Variants of a nanobody against Micromonospora flavin reductase

Target, flavin reductase from Micromonospora: MPRYRPHVAARPSWRCRVCGVAWPCSPARLALLGEYRHDRTALLIYLGTLLHEAMTDLAGLSERASPPSRPGGREAPGELSHRFLTWAKARDS

Starting nanobody, numbered sequentially: EVQLVESGGGVVQPGGSLRLSCAASGFSISDSFLYWYRQAAGIERELIASINIFGKTLYVDSVKGRFTISRDNSENTMYLQMNSLRAEDTGLYYCAAITLTLDRAGALYWGQGTLVTVSS

Predicted starting complex, target first:
């Protein structure tokens, strides 16, 4: 059987355990679109739940450390929402 | 068009209570994750409470046990009950919504804010 390591988020950093980039990485997005190909609404609900958890985790990282580089210490809510959800919405036309 | 309108802010003494409302129009809150944020002077806006589409709530530690978020889908309105208020709760309180509908997923809407001042 081929060896397989799924592209899932490490917590609390929300970086991909395989790629090291901000999750969801491109392979994770493709896998999720395939897994939820018959129910995009379920995908959006799942991603929204993860977004909520990410907001909490990343706020905790900010509180635990001294304000580091303040602009880099906390991703804005609009940036997180775009990162987690916007790529997965249904396309018009 | 989408709007969120906060109300219920005001001046209270320490230990007092306020109830904030966030009335939504142009979309249904039943399809949205809903949030309360607050912003004290000189500080970035911070998440304090959230409620998901299933009614699950989360709170930051500083408000847990004192604040209660709730929603009334029939009135398309979210609430924040704030008890045992402290001076550090002073700030501008914003409601926010992230919609999960197929055509608007990830859209983030903000209200204009309502001021809460806790002082003697």
């Amino acid at each position: 059987m081929p060896r397989y390591r799924p592209h899932v988020a490490a917590r609390p950093s929300w970086r991909c355990r395989v790629c090291g980039v901000a999750w969801p990485c491109s392979p994770a997005r493709l896998a999720l679109l395939g897994e939820y190909r018959h129910d995009r609404t379920a995908l959006l609900i799942y991603l929204g739940t993860l977004l909520h958890e990410a907001m909490t985790d990343l706020a905790g990282l900010s509180e635990r450390a001294s304000p580091p580089s303040r602009p880099g210490g906390r991703e804005a809510p609009g940036e997180l929402s775009h990162r987690f959800l916007t790529w997965a919405k249904a396309r018009d036309s | 068009e989408v709007q969120l309108v906060e109300s219920g802010g005001g001046v209270v003494q320490p230990g007092g209570s306020l109830r904030l409302s966030c009335a939504a129009s142009g979309f249904s809150i039943s399809d949205s994750f809903l949030y309360w944020y607050r912003q004290a002077a000189g500080i970035e806006r911070e998440l304090i409470a959230s409620i998901n589409i299933f009614g699950k709530t989360l709170y930051v530690d500083s408000v847990k046990g004192r604040f209660t978020i709730s929603r009334d889908n029939s009135e398309n309105t979210m609430y924040l009950q704030m008890n045992s208020l402290r001076a550090e709760d002073t700030g501008l309180y914003y409601c926010a919504a992230i919609t999960l509908t197929l055509d608007r997923a990830g859209a983030l809407y903000w209200g204009q804010g309502t001021l809460v001042t806790v002082s003697s």

All structures and binding effects were computed, not measured, and may be mistaken.

Design 1. Mutating binder threonine 101 to serine and leucine 102 to threonine left predicted binding about the same. Leu102 had touched target Arg40 and formed a backbone hydrogen bond with Ala90, whereas neither new residue made a lasting contact. Binder Tyr35 replaced Ser50 in bonding to target His52. The contacts did not explain why the losses were tolerated. The starting nanobody remained the incumbent, or best design so far.

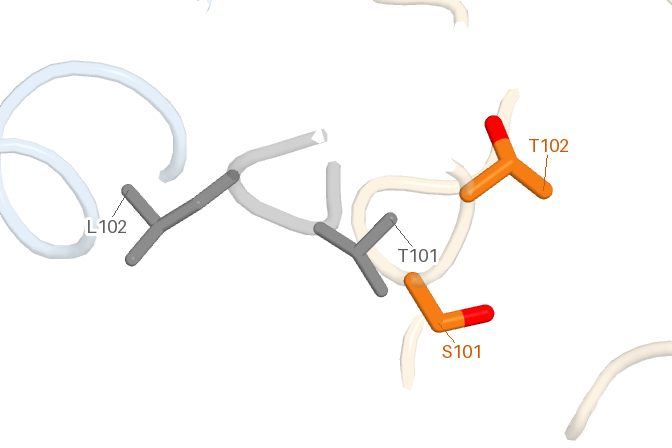
Threonine 101 to serine and leucine 102 to threonine, overlaid in the new pose, with old side chains gray, new ones orange and no target residues (otherwise blue) near enough to draw. Each close-up shows one of several predicted models, with close polar atoms joined by dashes; a bond that most other predictions lack is treated as absent in the text.

Design 2. The mutations were glycine 106 to asparagine and leucine 108 to serine, and the predicted hold was far looser. Gly106 had hydrogen-bonded through its backbone to target Ser81, and Leu108 had rested on target Pro77. No reliable pose emerged, but crowding at 106 or lost hydrophobic contact at 108 may have contributed.

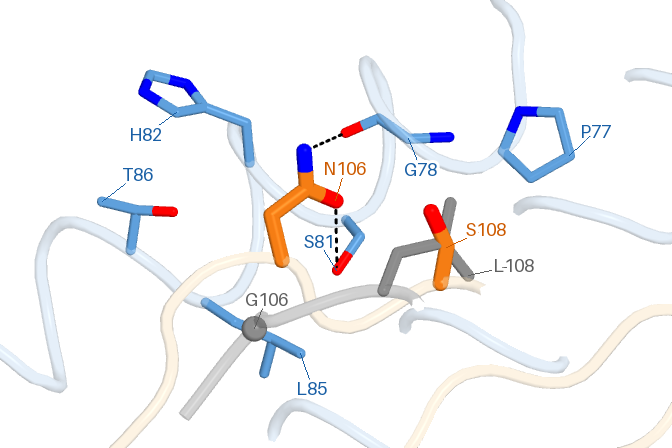
Glycine 106 to asparagine and leucine 108 to serine, with target Pro77 and Ser81.

Design 3. With phenylalanine 33 to tyrosine, isoleucine 98 to asparagine and threonine 101 to isoleucine, the binder was expected to underperform the incumbent. Phe33 had covered target Gly48, Thr49 and His52, and Ile98 had met target Leu51 and Ser81. Placement was uncertain, though polar asparagine would plausibly suit Leu51 poorly.

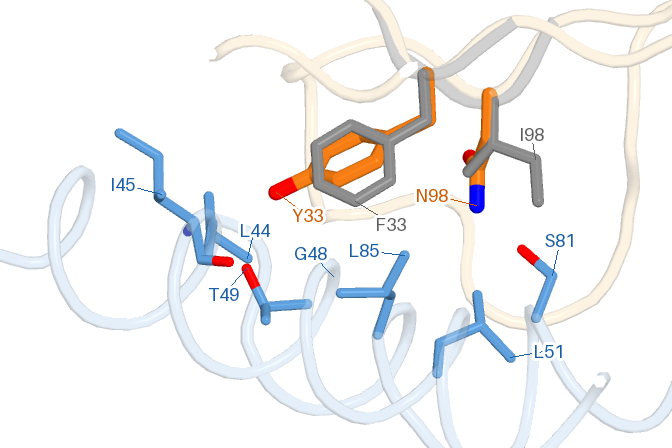
Phenylalanine 33 to tyrosine and isoleucine 98 to asparagine, overlaid on the earlier pose near target Gly48 and Leu51.

Design 4. Compared with the incumbent, the binder carrying isoleucine 98 to proline, leucine 102 to valine and leucine 108 to histidine showed a large loss of predicted affinity. The original residues had contacted target Leu51, Ser81, Arg40, Ala90 and Pro77. The complex could not be modelled reliably; proline may have distorted the binder's CDR3 loop.

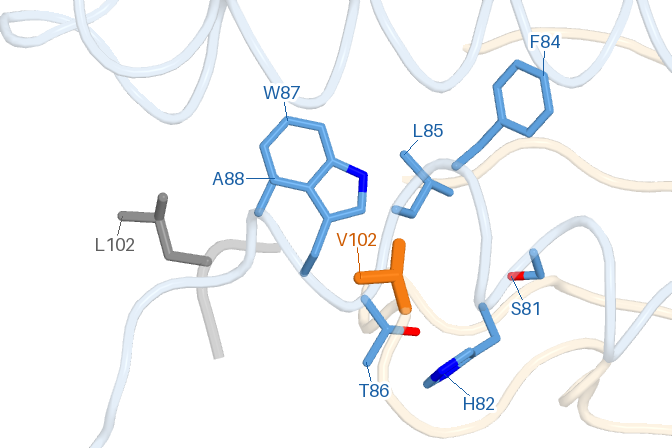
Leucine 102 to valine, overlaid on the earlier pose near target Leu85, Thr86 and Trp87.

Design 5. Mutating phenylalanine 33 to threonine and alanine 105 to glutamate made predicted binding far weaker. Ala105 had sat against target Leu44 and Lys89. No dependable structure showed whether placing a charge beside Leu44 or removing the Phe33 ring mattered more.

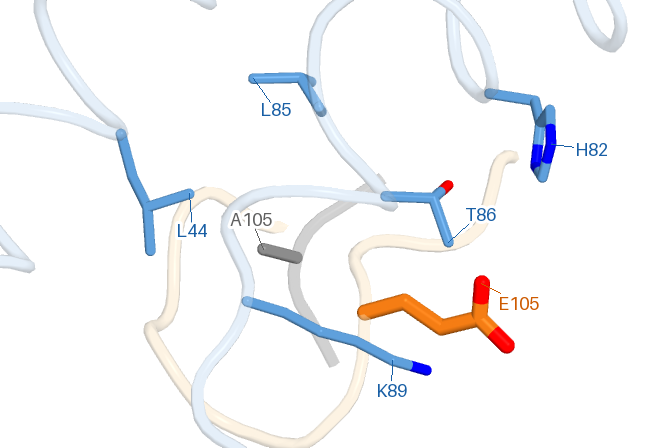
Alanine 105 to glutamate, overlaid on the earlier pose near target Leu44 and Lys89.

Design 6. The mutations were serine 50 to lysine and leucine 108 to tyrosine, and the modelled hold was much looser. Ser50 had hydrogen-bonded to target His52, and Leu108 had touched target Pro77. The new contacts were unresolved, but either larger side chain might have crowded its site.

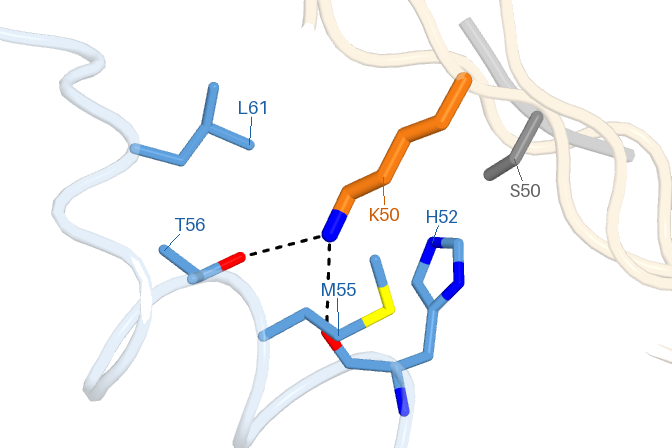
Serine 50 to lysine, with target His52, Met55 and Thr56.

Design 7. With leucine 58 to valine and glycine 106 to alanine, the binder was predicted to trail the incumbent. Leu58 had lain against target His52, and Gly106 had bonded to target Ser81. The pose was uncertain; valine may have fallen short, or even a methyl group at 106 may have obstructed the backbone's approach.

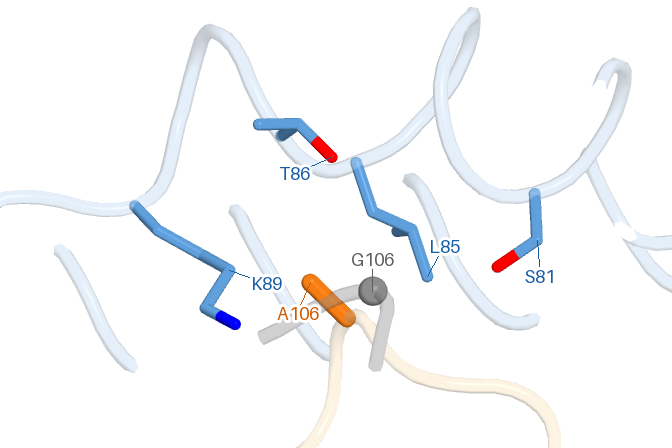
Glycine 106 to alanine, with target Ser81, Leu85 and Thr86.

Design 8. Relative to the incumbent, the binder carrying leucine 100 to phenylalanine and glycine 106 to threonine showed a large drop in computed affinity. Both mutations added bulk where the binder had met target Leu85 and Ser81. This suggested limited room along that helix, although no trustworthy pose confirmed it.

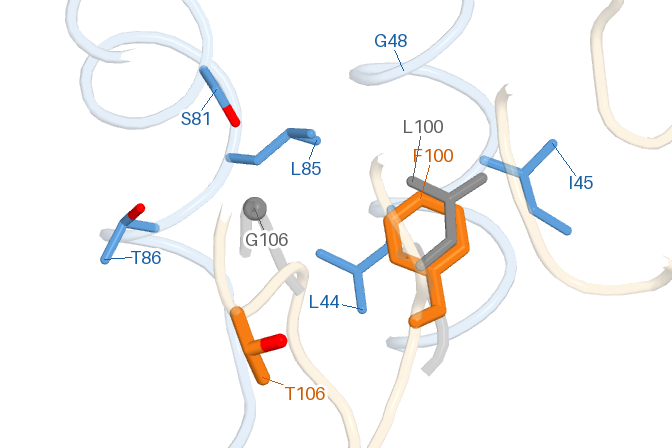
Leucine 100 to phenylalanine and glycine 106 to threonine, overlaid on the earlier pose near target Ser81 and Leu85.

Design 9. Mutating phenylalanine 33 to leucine, isoleucine 53 to leucine and leucine 102 to glutamate made predicted binding far stronger. Glu102 kept the contacts with target Arg40 and Ala90, reached Leu44, and hydrogen-bonded to both the backbone and side chain of Thr41. Leu33 met target Leu51 in place of the ring's former partners, Leu53 only grazed target Ile45, and binder Leu100 gained target Gly48. The carboxylate, a good hydrogen-bond acceptor, offered a plausible explanation, but no mutation was tested alone. This design became the incumbent.

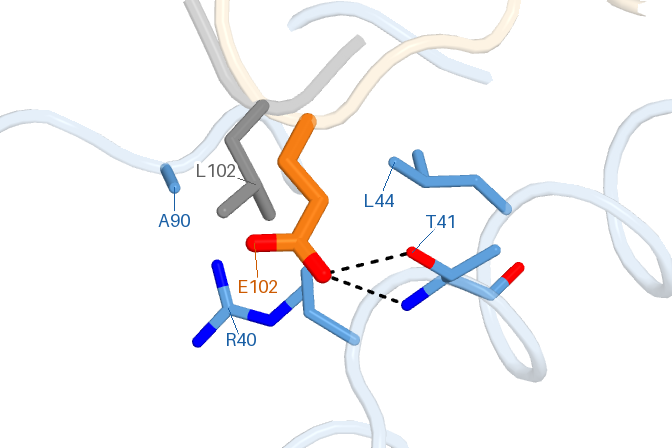
Leucine 102 to glutamate, with target Arg40, Thr41, Leu44 and Ala90.

Design 10. The mutations were lysine 56 to isoleucine and glutamate 102 to glycine, and the predicted hold was far looser. Ile56 could not keep the lysine's salt bridge to target Glu63, and Gly102 retained none of the glutamate's contacts. The binder also shifted, perhaps because polar anchors were removed from two loops together.

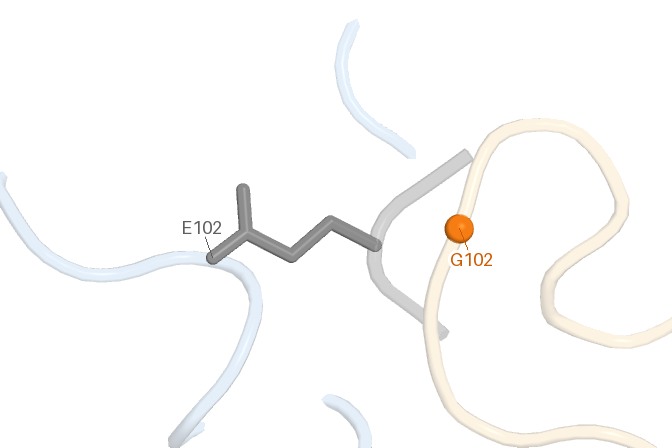
Glutamate 102 to glycine, with the old binder overlaid on the new pose and no target residue within drawing range.

Design 11. With leucine 58 to valine, tyrosine 59 to glutamine and leucine 108 to lysine, the binder was expected to bind less well than the incumbent. Leu58 and Tyr59 had engaged the target loop from Leu61 to Arg64. Val58 touched only target Thr56, while Gln59 and Lys108 had no stable partners, so releasing that loop probably contributed.

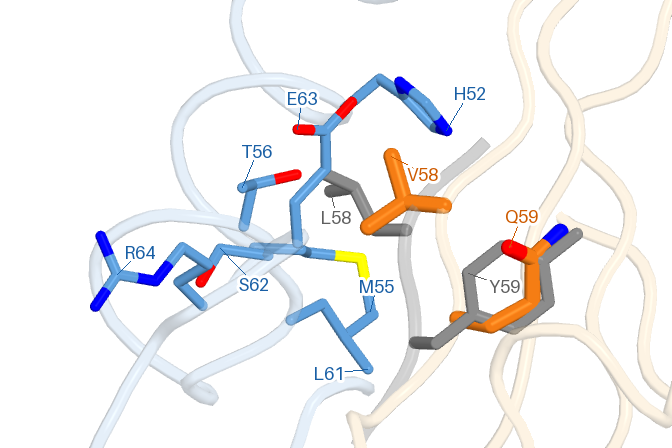
Leucine 58 to valine and tyrosine 59 to glutamine, with target Thr56 and Leu61 through Arg64.

Design 12. Against the incumbent, the binder carrying serine 50 to threonine, tyrosine 59 to histidine and alanine 105 to leucine showed a large loss of modelled affinity. Thr50 and Leu105 added contacts with target Thr56 and Leu85, respectively. However, position 59 lost its backbone bond to target Ser62, and binder Glu102 lost its bonds to target Thr41. The extra packing apparently could not compensate.

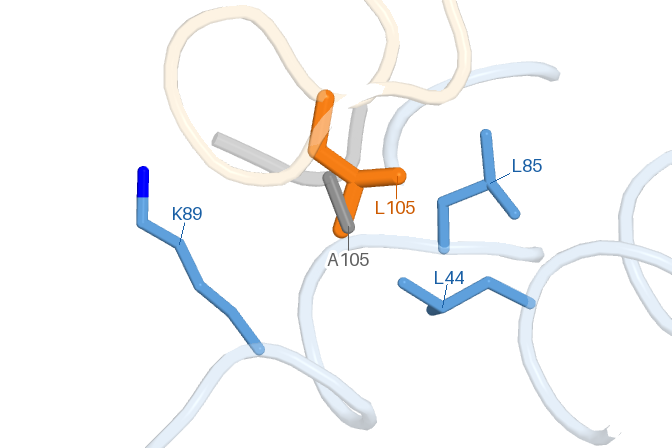
Alanine 105 to leucine, with target Leu44, Leu85 and Lys89.

Design 13. Mutating leucine 58 to lysine made predicted binding stronger. Lys58 stayed against target His52 but exchanged Leu61, Ser62 and Glu63 for Thr56 and a salt bridge to Glu53. Binder Glu44 also paired with target Arg74. These attractions seemingly outweighed the like charges that arose between binder Lys58 and target Arg11, and between binder Asp61 and target Glu63. The mutation was carried forward.

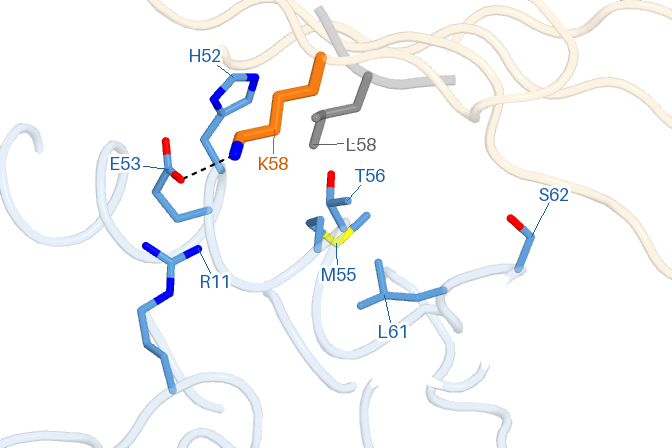
Leucine 58 to lysine, with target Arg11, His52, Glu53 and Thr56.

Design 14. The mutations were serine 50 to alanine, leucine 53 to phenylalanine and glutamate 102 to glutamine, and the computed hold was much looser. They removed the hydroxyl bonded to target His52, added bulk near Ile45 and neutralized the group bonded to Thr41. With no credible pose, their effects could not be separated.

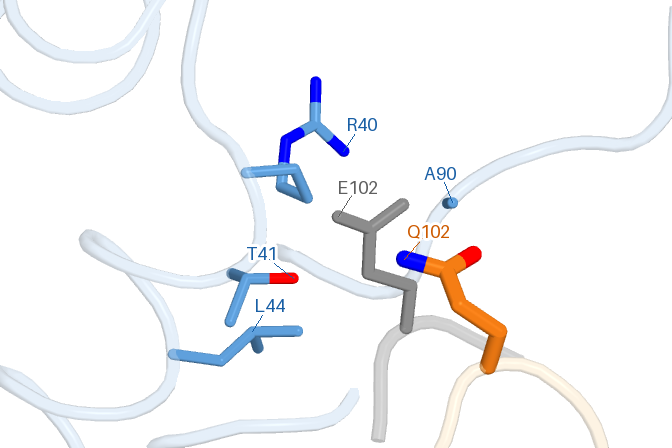
Glutamate 102 to glutamine, overlaid on the earlier pose near target Arg40 and Thr41.

Design 15. With isoleucine 98 to proline and leucine 100 to histidine, the binder was predicted to fall far below the incumbent. The aliphatic pair had covered target Gly48, Leu51, Ser81 and Leu85. The variant could not be placed reliably, but a constrained backbone and a polar ring probably suited this largely nonpolar patch poorly.

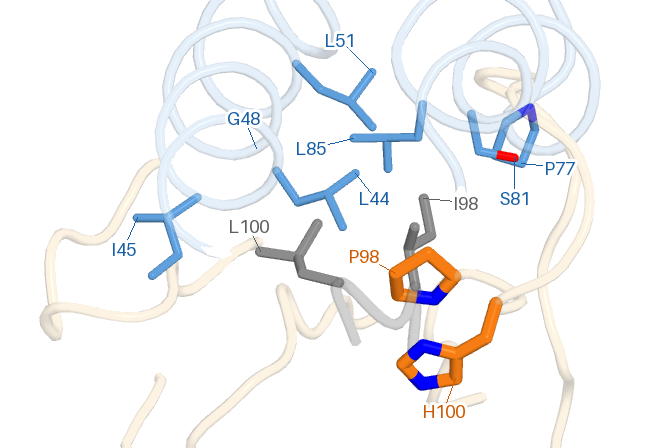
Isoleucine 98 to proline and leucine 100 to histidine, overlaid on the earlier pose near target Leu51 and Leu85.

Design 16. Compared with the incumbent, the binder carrying lysine 58 to histidine and tyrosine 59 to phenylalanine showed a gain in predicted affinity. His58 replaced the salt bridge with hydrogen bonds to target Glu53 and Thr56, and the like-charge approach to Arg11 disappeared. Tyr59 had by then lacked a steady partner, and Phe59 only brushed target Leu61. The contacts thus pointed to histidine without isolating its effect. Although binder Glu44 lost its bridge to target Arg74, this design became the incumbent.

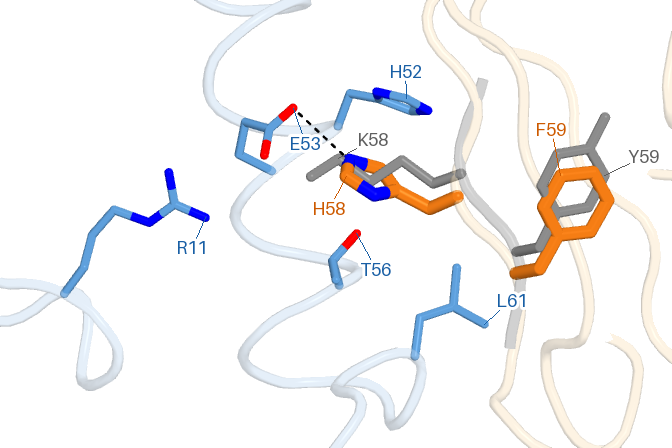
Lysine 58 to histidine and tyrosine 59 to phenylalanine, with target Arg11, Glu53, Thr56 and Leu61.

Design 17. Mutating isoleucine 98 to leucine made predicted binding far weaker. Leu98 still met target Leu51 and Ser81, but binder Trp110 lost contact with target Pro77. Moving the side-chain branch may have disturbed neighbouring packing, although the contacts hardly explained so large an effect.

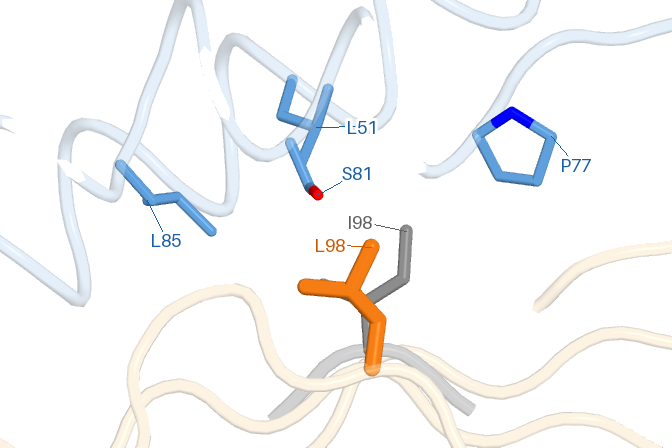
Isoleucine 98 to leucine, with target Leu51, Pro77, Ser81 and Leu85.

Design 16 was the best overall and was predicted to bind far better than the start. It carried the new residues Leu33, Leu53, His58, Phe59 and Glu102: EVQLVESGGGVVQPGGSLRLSCAASGFSISDSLLYWYRQAAGIERELIASINLFGKTHFVDSVKGRFTISRDNSENTMYLQMNSLRAEDTGLYYCAAITLTEDRAGALYWGQGTLVTVSS

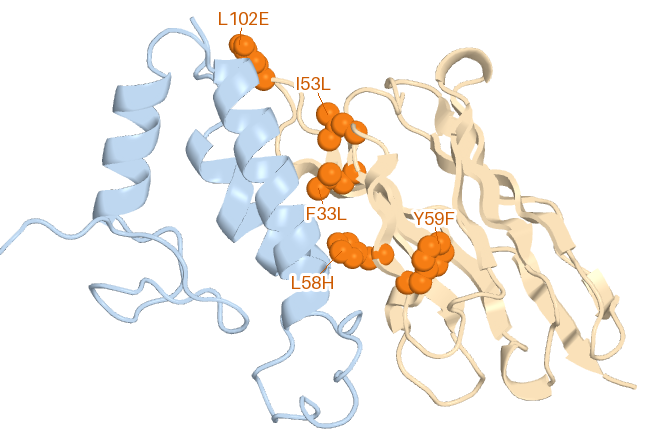
The final complex, with the target pale blue, the binder pale orange and side chains differing from the start as orange spheres.

The predictions favored polar anchors around a closely fitted hydrophobic core. The binder's anchors were glutamate at 102 for target Thr41, histidine at 58 for target Glu53 and Thr56, lysine at 56 for a target carboxylate, and a small hydroxyl at 50 for target His52. In the core, aliphatic binder residues Leu33, Ile98 and Leu100 covered target Gly48, Leu51 and Leu85, while binder Tyr37, Leu108 and Trp110 met target Pro77. The predictions disfavored replacing Ile98, even with leucine. On the less direct evidence of combined mutations, they also favored keeping Ser50, Leu100, Glu102 and Leu108, and avoiding anything larger than alanine at 105 or glycine at 106.